# Fitting an antibody around a tyrosine on a STAS domain

A tyrosine on one helix of the target, a STAS domain from Oxalobacteraceae, sat at the center of this site, offering both an aromatic ring and a hydroxyl. The binder was an antibody Fv. Every structure and binding outcome here was a computed prediction rather than an assay result.

Target: MSFTPTSVFTHENATQQLAAGLAAIDAGQSAFAFNQTNSIDSSAVACMLAWQRHAQQRGVKLEFQQLPINLTNLIALYGVAEFL

Starting Fv: VH: DVQLQESGPSLVKPSQTLSLTCSVTGDSIRFSLWSWIRKFPGNRLEYMGYVFGDGAANYNPSLKSRISITRDTSKNQYYLDLNSVTTEDTATYYCANGAGYYWGQGTLVTVSA VL: DIVLTQSPATLSVTPGNSVSLSCRASQSVSSYLHWYQQKSHESPRLLIKAASELMSGIPSRFSGSGSGTDFTLSINSVETEDFGMYFCQQVKRSPKTFGGGTKLEIK

In silico complex, binder last:
Amino acid sequence: MSFTPTSVFTHENATQQLAAGLAAIDAGQSAFAFNQTNSIDSSAVACMLAWQRHAQQRGVKLEFQQLPINLTNLIALYGVAEFL
Amino acid sequence: DVQLQESGPSLVKPSQTLSLTCSVTGDSIRFSLWSWIRKFPGNRLEYMGYVFGDGAANYNPSLKSRISITRDTSKNQYYLDLNSVTTEDTATYYCANGAGYYWGQGTLVTVSA
Amino acid sequence: DIVLTQSPATLSVTPGNSVSLSCRASQSVSSYLHWYQQKSHESPRLLIKAASELMSGIPSRFSGSGSGTDFTLSINSVETEDFGMYFCQQVKRSPKTFGGGTKLEIK
Repeated sequence: MSFTPTSVFTHENATQQLAAGLAAIDAGQSAFAFNQTNSIDSSAVACMLAWQRHAQQRGVKLEFQQLPINLTNLIALYGVAEFL
Repeated sequence: DVQLQESGPSLVKPSQTLSLTCSVTGDSIRFSLWSWIRKFPGNRLEYMGYVFGDGAANYNPSLKSRISITRDTSKNQYYLDLNSVTTEDTATYYCANGAGYYWGQGTLVTVSA
Repeated sequence: DIVLTQSPATLSVTPGNSVSLSCRASQSVSSYLHWYQQKSHESPRLLIKAASELMSGIPSRFSGSGSGTDFTLSINSVETEDFGMYFCQQVKRSPKTFGGGTKLEIK
């Protein structure tokens, strides 16, 4: 079972998305699938970093799956791929 | 439009702490990465580090024991503290967003007795 | 740290001529390399991201190429407003690092 962010994942809903992912980690989920996410800004990268830090505090490494190309490009532009 | 503005002292004495503020307008700093970069005399650029909107930071190892980058989301500002400065810390200091699209105008800080 | 070596250090050119600026990385950075322009008394300006992607608002006479360790910024038909410093930056590995710069000046 995986946690799936919503189709819009931007600064407009990032607080809710952040909280939902944190709750998923606390519930034992470690797979985060972006297969439905179409609209993205830098807040998605910020949330992914925060989620990974939260998971690491619990000894879990998240798997981020099915990343759309525009999200992969943002991760590369920020130079943070090594932390995800 | 996003704008960044550095503020702080232009002159700092050796051994003191250099403290700068970056004020951000046009977007919230909460969900992005915010950087400090400096340019030495002679045109050498150094990436100092960044702070994440949630307060987590990453620093250039060359500065690790001396640097702190923090933020205040209620003021939409982030900060640089560089401890124990020497004349070799004389540089123009820039704040910039993590992707490098938006830069402040830069502020020259001179370290001199 | 990944070292970026830019050459030449200074490049003198007559407006209208074309130039190429080199950036060489000490280890592969894939395509995680950016090019900045900095004119006197200005902040750096991002020209090219990810080795070859021209930023919005940058004239089409600028282009970037390369991957791995060898990268080139090309300026076709240099204009007077193009003179200044050019820096490459790698964002593959922390700490992010800049090259030493190439000064483009009028011949």

Residues were numbered sequentially along each chain, not by an antibody scheme. That tyrosine, target Tyr78, initially met heavy-chain Ser32, Leu33 and Ala99 and light-chain Lys96. Each mutant was made from and compared with the reference, the best design up to that point.

## The heavy-chain loops and their neighbors

The first mutant combined heavy-chain F31W and G98A. Phe31, in CDR-H1, lay against target Ala14, Thr15, Ser43 and Cys47, while Gly98, in CDR-H3, grazed target Leu77 and Tyr78. With these edits, predicted affinity rose sharply, and both entered the reference. Trp31 also reached target His11 and Leu18 and made a backbone hydrogen bond to Ser42, and Ala98 rested on Tyr78. Better filling probably outweighed a lost hydrogen bond from heavy-chain Arg30 to target Thr15.

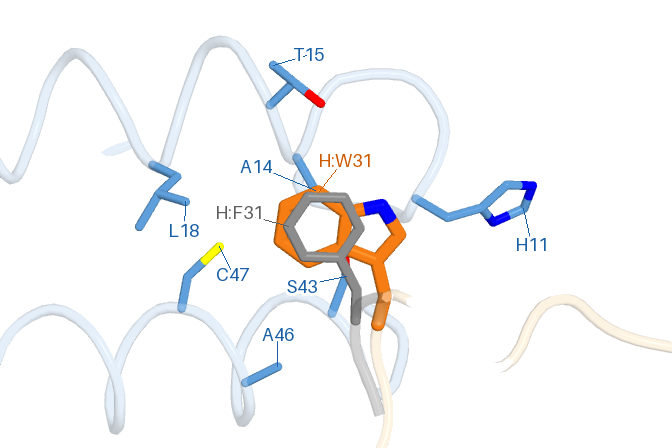
Heavy-chain F31W near target His11, Leu18 and Cys47, with the old side chain gray, the new one orange and the target's residues blue. Throughout, dashed lines are the polar contacts of just the one model drawn; only those that persist from model to model count as bonds in the text.

Heavy-chain A99F enlarged an alanine touching target Leu77 and Tyr78. Its predicted effect on binding was unfavorable. The ring found no new partners, suggesting little use for bulk there.

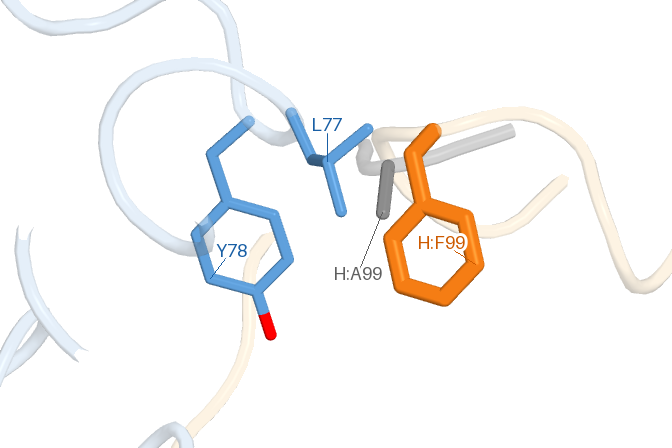
Heavy-chain A99F beside target Leu77 and Tyr78.

Heavy-chain L33M came with light-chain Y32F. Leu33 contacted target Leu49 and Tyr78, and Tyr32 contacted target Ala76. With both edits, the complex was expected to form less readily. Met33 traded Leu49 for Val80, Phe32 stayed on Ala76, and heavy-chain Phe52 left target Arg53. Either edit could have been responsible.

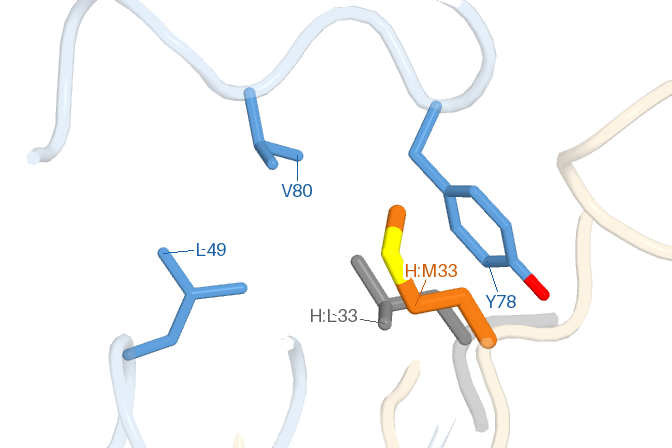
Heavy-chain L33M among target Leu49, Tyr78 and Val80.

Heavy-chain W31F and L33M together altered the tryptophan spanning target His11 to Cys47 and the leucine on target Leu49 and Tyr78. The bottom line was much poorer predicted binding. Met33 added target Val80, but Phe31 lost His11 and the Ser42 bond, and heavy-chain Ser32 lost its hydrogen bond to Tyr78. CDR-H1 seemed less well anchored.

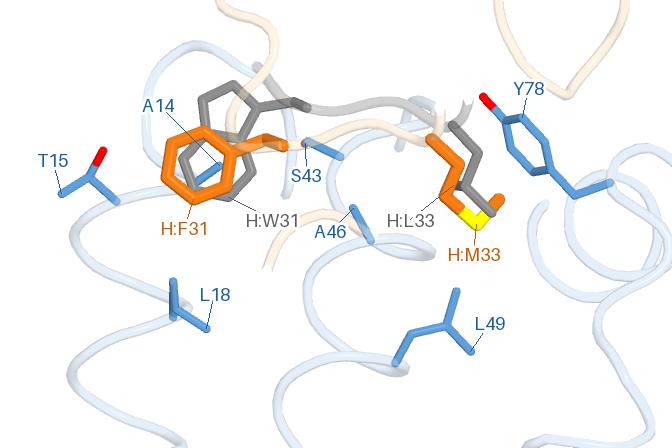
Heavy-chain W31F and L33M near target Ala14, Ser43, Leu49 and Tyr78.

Heavy-chain Y50G and N58S were combined with light-chain K96Q. Tyr50 and Asn58 brushed target Phe83, Tyr50 also Val80, while Lys96 touched target Gly79 and hydrogen-bonded to the Tyr78 backbone. Relative to the reference, the modelled edits strongly disfavored complex formation. Gly50 and Ser58 made no lasting contact, Gln96 only skimmed Tyr78, and heavy-chain Ser32 bonded to target Ser42 instead of Tyr78. Lost bonds around the tyrosine plausibly contributed, though no edit was isolated.

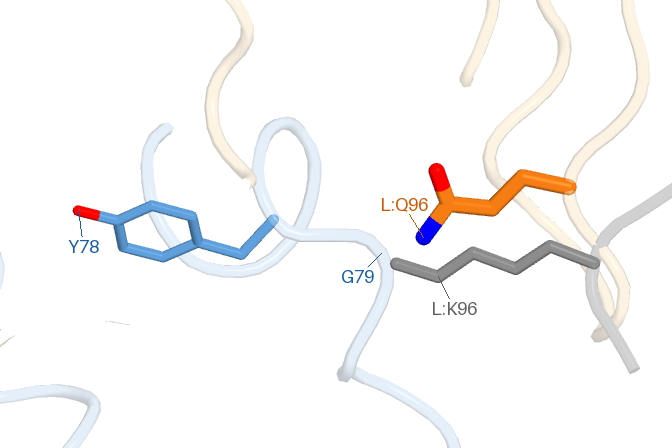
Light-chain K96Q beside target Tyr78 and Gly79.

Heavy-chain W31L put an aliphatic side chain where the indole had met target His11, Ala14, Thr15, Leu18, Ser43 and Cys47. It greatly impaired predicted binding. Leu31 held only Ala14 and Ser43, and new hydrogen bonds from its neighbors did not compensate. Hydrophobicity without breadth was apparently insufficient.

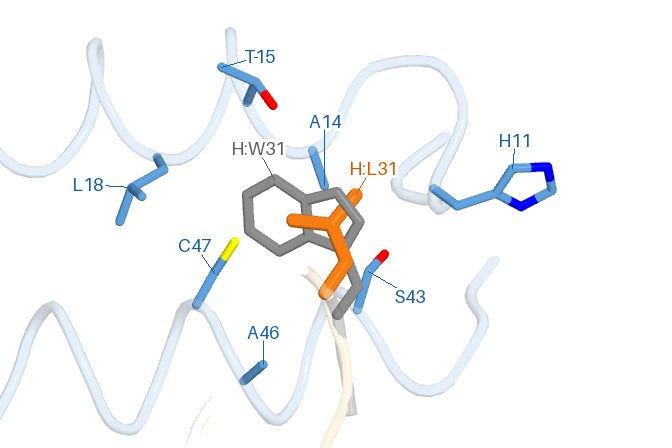
Heavy-chain W31L near target Ala14, Leu18, Ser43 and Cys47.

## The rim of the interface

Heavy-chain R30L replaced an arginine that just reached target Leu18. With this edit, predicted affinity fell. Leu30 had no stable target contact, and so small a change in contacts did not explain the drop.

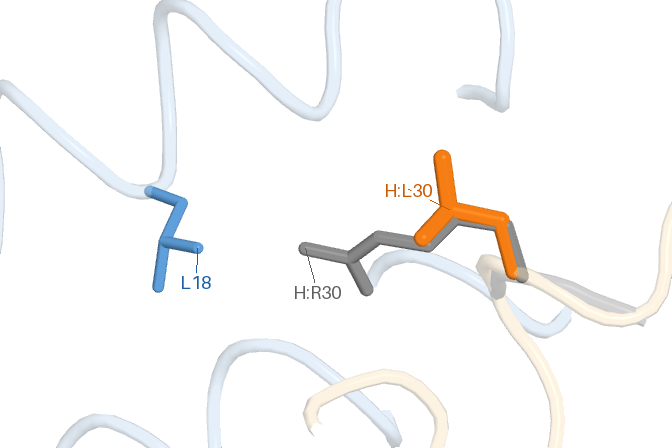
Heavy-chain R30L near target Leu18.

Light-chain S94R changed a CDR-L3 serine with backbone and side-chain hydrogen bonds to target Glu82. The computed effect on binding was unfavorable. Arg94 formed a salt bridge with Glu82 and touched Phe83, but the serine's bonds vanished, and light-chain Val91 and Lys96 left target Gly79. The charge pair may have cost the loop its close fit.

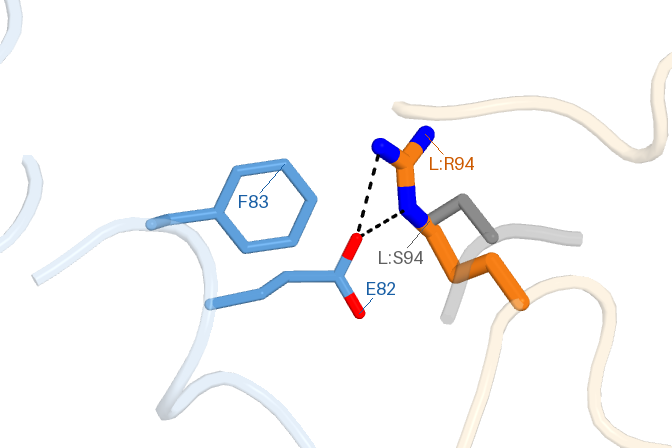
Light-chain S94R beside target Glu82 and Phe83.

Light-chain E53Q and K92R altered residues with faint contacts to target Asn73 and Glu82, respectively. After these edits, the complex was expected to form about as readily, and the reference stood. Gln53 made no persistent contact and Arg92 remained marginal, as might be expected at the periphery.

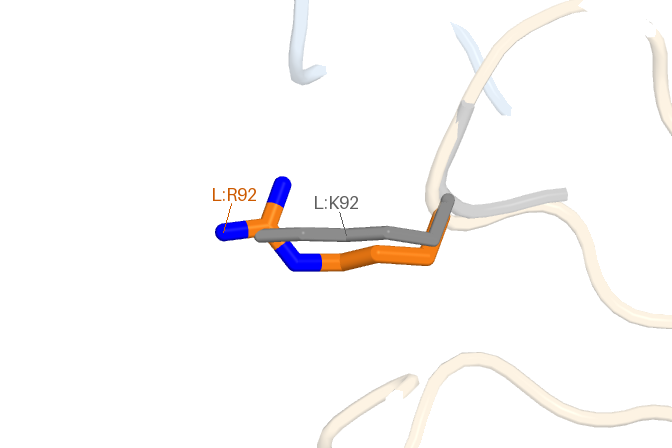
Light-chain K92R, with no target residue close enough to draw.

Light-chain Y32I replaced the ring lying on target Ala76. The upshot was essentially unchanged predicted binding, and the edit was not kept. Ile32 hardly touched Ala76, suggesting that this contact contributed little.

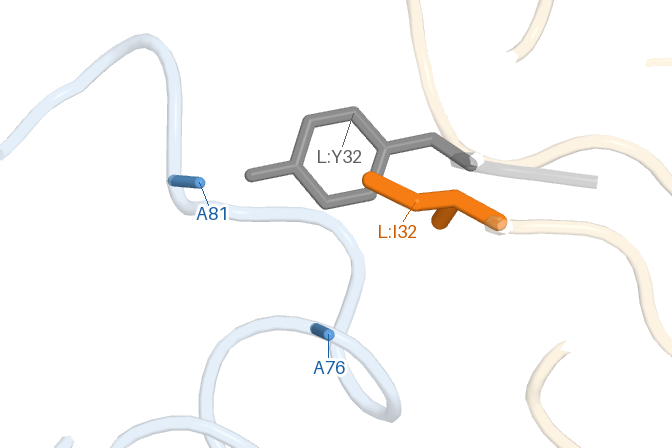
Light-chain Y32I near target Ala76 and Ala81.

## CDR-H2, CDR-H1 and the surroundings of Tyr78

Heavy-chain F52S shrank a CDR-H2 ring resting on target Arg53. Relative to the reference, the edit was predicted to favor complex formation, and it was carried forward. Ser52 kept only a glancing contact with Arg53, so the contacts did not account for the gain. Relief of crowding was one possibility.

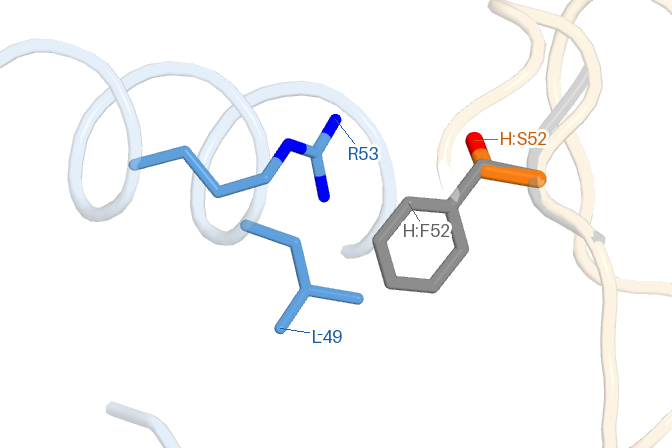
Heavy-chain F52S near target Leu49 and Arg53.

Heavy-chain W31F and L33M were paired again on this reference. Trp31 now also shared a backbone-to-backbone hydrogen bond with target Ser43, and Leu33 still touched target Leu49 and Tyr78. The pair severely impaired modelled binding. Phe31 kept the backbone bonds but lost target Thr15, Leu18 and Cys47, while Met33 added Val45 and Ala46. The extra methionine contacts apparently could not offset those losses.

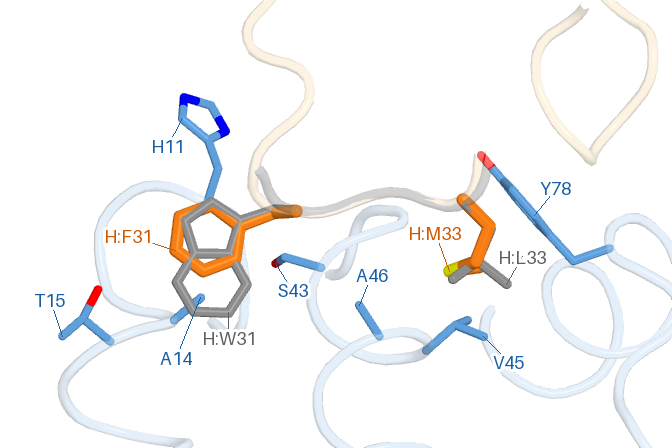
Heavy-chain W31F and L33M near target His11, Ser43, Val45 and Tyr78.

Heavy-chain S32D changed a serine hydrogen-bonded to target Tyr78. With this edit, predicted affinity rose, and the mutant became the reference. Asp32 kept the bond and also pressed against the tyrosine. A carboxylate is a good acceptor for a phenolic hydroxyl, which may have helped.

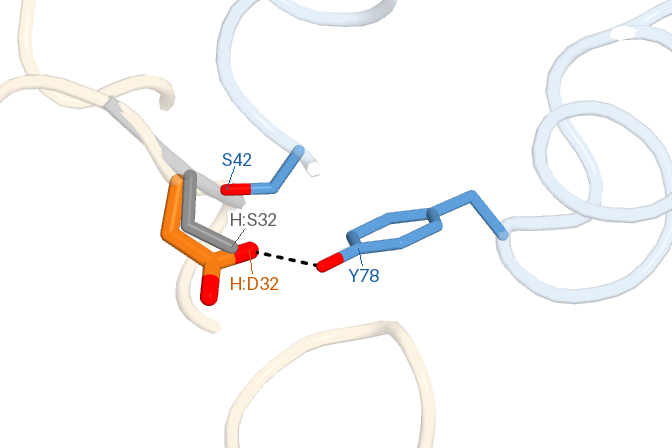
Heavy-chain S32D near target Ser42 and Tyr78.

Heavy-chain D32G, A99P and Y101E changed the aspartate bonded to target Tyr78, the alanine on target Leu77 and Tyr78, and a tyrosine on Leu77. Their predicted effect on binding was strongly unfavorable. Gly32 lost contact, Pro99 kept its partners and Glu101 scarcely met Leu77, although light-chain His34 gained a bond to the Leu77 backbone. Losing the aspartate was a plausible but unisolated cause.

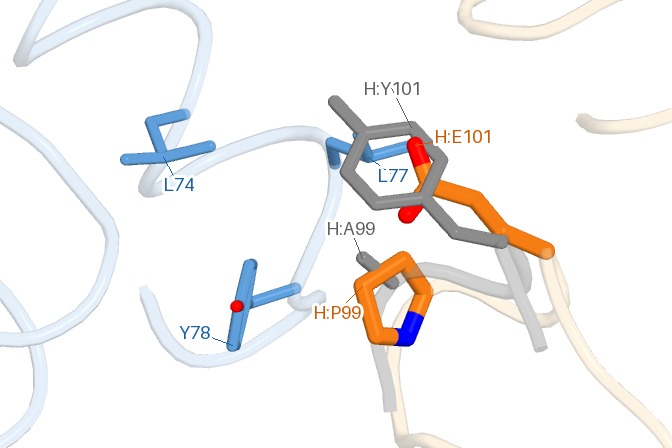
Heavy-chain D32G was accompanied by A99P and Y101E, the two edits shown beside target Leu74, Leu77 and Tyr78.

Heavy-chain Y50D came with light-chain Y32G and H34Q. Tyr50 skirted target Leu49, Val80 and Phe83, Tyr32 touched target Ala76, and His34 touched target Leu77. With these edits, the complex was expected to form less readily. Gln34 stayed on Leu77, but Asp50 and Gly32 lost contact. Removing both rings may have left the nonpolar surface poorly covered.

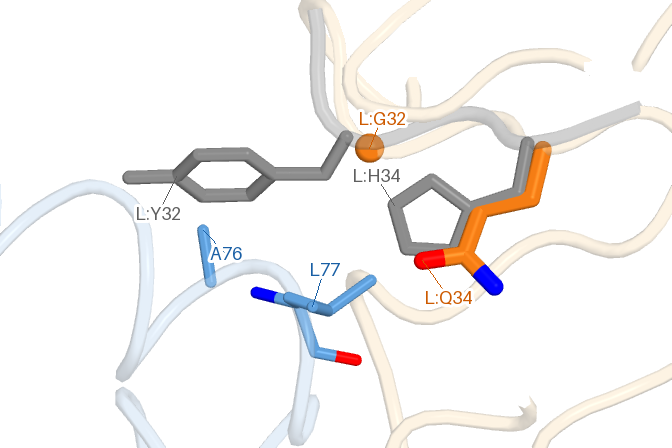
Light-chain H34Q and Y32G near target Ala76 and Leu77.

Heavy-chain W31F was then made alone, at the tryptophan spanning target His11 to Cys47. The net result was far poorer predicted binding. Phe31 retained backbone bonds to target Ser42 and Ser43 but lost Thr15, Leu18 and Cys47. This isolated the value of the larger ring and suggested that it drove much of the first mutant's gain.

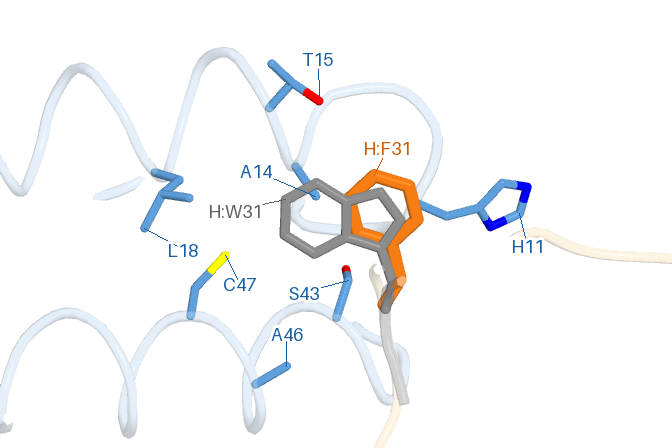
Heavy-chain W31F near target Thr15, Leu18, Ser43 and Cys47.

Heavy-chain N58L and Y101I joined light-chain S30G. Asn58 lay on target Phe83, Tyr101 lay on target Leu77, and Ser30 had no regular partner. Against the reference, the modelled edits favored complex formation, and all were kept. Leu58 stayed on Phe83, Ile101 eased away from Leu77, and Gly30 remained out of contact. Light-chain Tyr32 gained target Ala81, and light-chain His34 bonded to the Leu77 backbone. Leucine plausibly suited the aromatic ring better than asparagine, but the credit could not be divided.

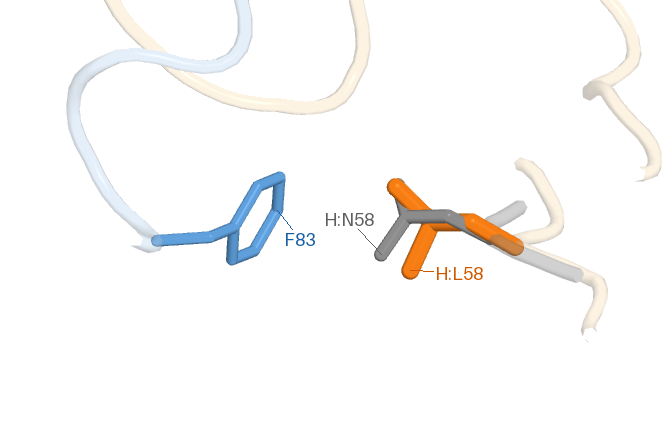
Heavy-chain N58L beside target Phe83.

Heavy-chain L33A shortened the leucine touching target Leu49 and Tyr78. The edit greatly weakened predicted binding. Ala33 lost Leu49 and only grazed Tyr78, and heavy-chain Trp31 lost its backbone bond to target Ser43. The leucine probably both filled space and steadied the loop.

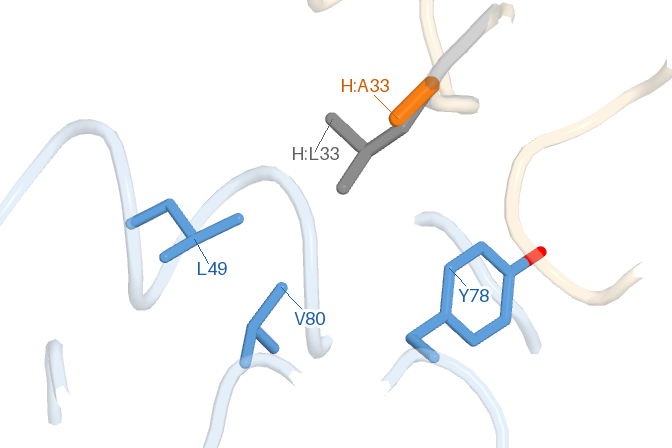
Heavy-chain L33A near target Leu49, Tyr78 and Val80.

## What this target wanted

The best design carried heavy-chain F31W, S32D, F52S, N58L, G98A and Y101I with light-chain S30G. It was predicted to bind far better than the start, with a confidently modelled interface.

Final Fv: VH: DVQLQESGPSLVKPSQTLSLTCSVTGDSIRWDLWSWIRKFPGNRLEYMGYVSGDGAALYNPSLKSRISITRDTSKNQYYLDLNSVTTEDTATYYCANAAGIYWGQGTLVTVSA VL: DIVLTQSPATLSVTPGNSVSLSCRASQSVGSYLHWYQQKSHESPRLLIKAASELMSGIPSRFSGSGSGTDFTLSINSVETEDFGMYFCQQVKRSPKTFGGGTKLEIK

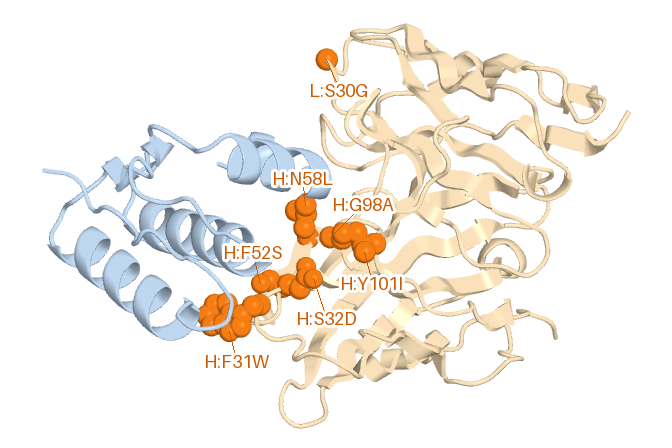
The final complex, with the target pale blue, the binder pale orange and side chains differing from the start as orange spheres.

The predictions favored an interface carried by CDR-H1: tryptophan at heavy-chain 31 across the target's His11, Leu18 and Cys47 patch, aspartate at 32 bonded to target Tyr78, and leucine at 33 between Tyr78 and Leu49. They preferred alanine to phenylalanine at heavy-chain 99, serine to phenylalanine at 52 and arginine to leucine at 30. Heavy-chain Ala98 and Leu58 appeared helpful only as parts of combined edits.

The favored design also kept heavy-chain Asp54 salt-bridged to target Arg53, light-chain Ser94 bonded to target Glu82, and light-chain His34 and Lys96 bonded to the target's Leu77 and Tyr78 backbone. The predictions argued against shrinking heavy-chain 31 or 33, stripping hydrogen bonds from around target Tyr78, or trading light-chain Ser94 for an arginine salt bridge.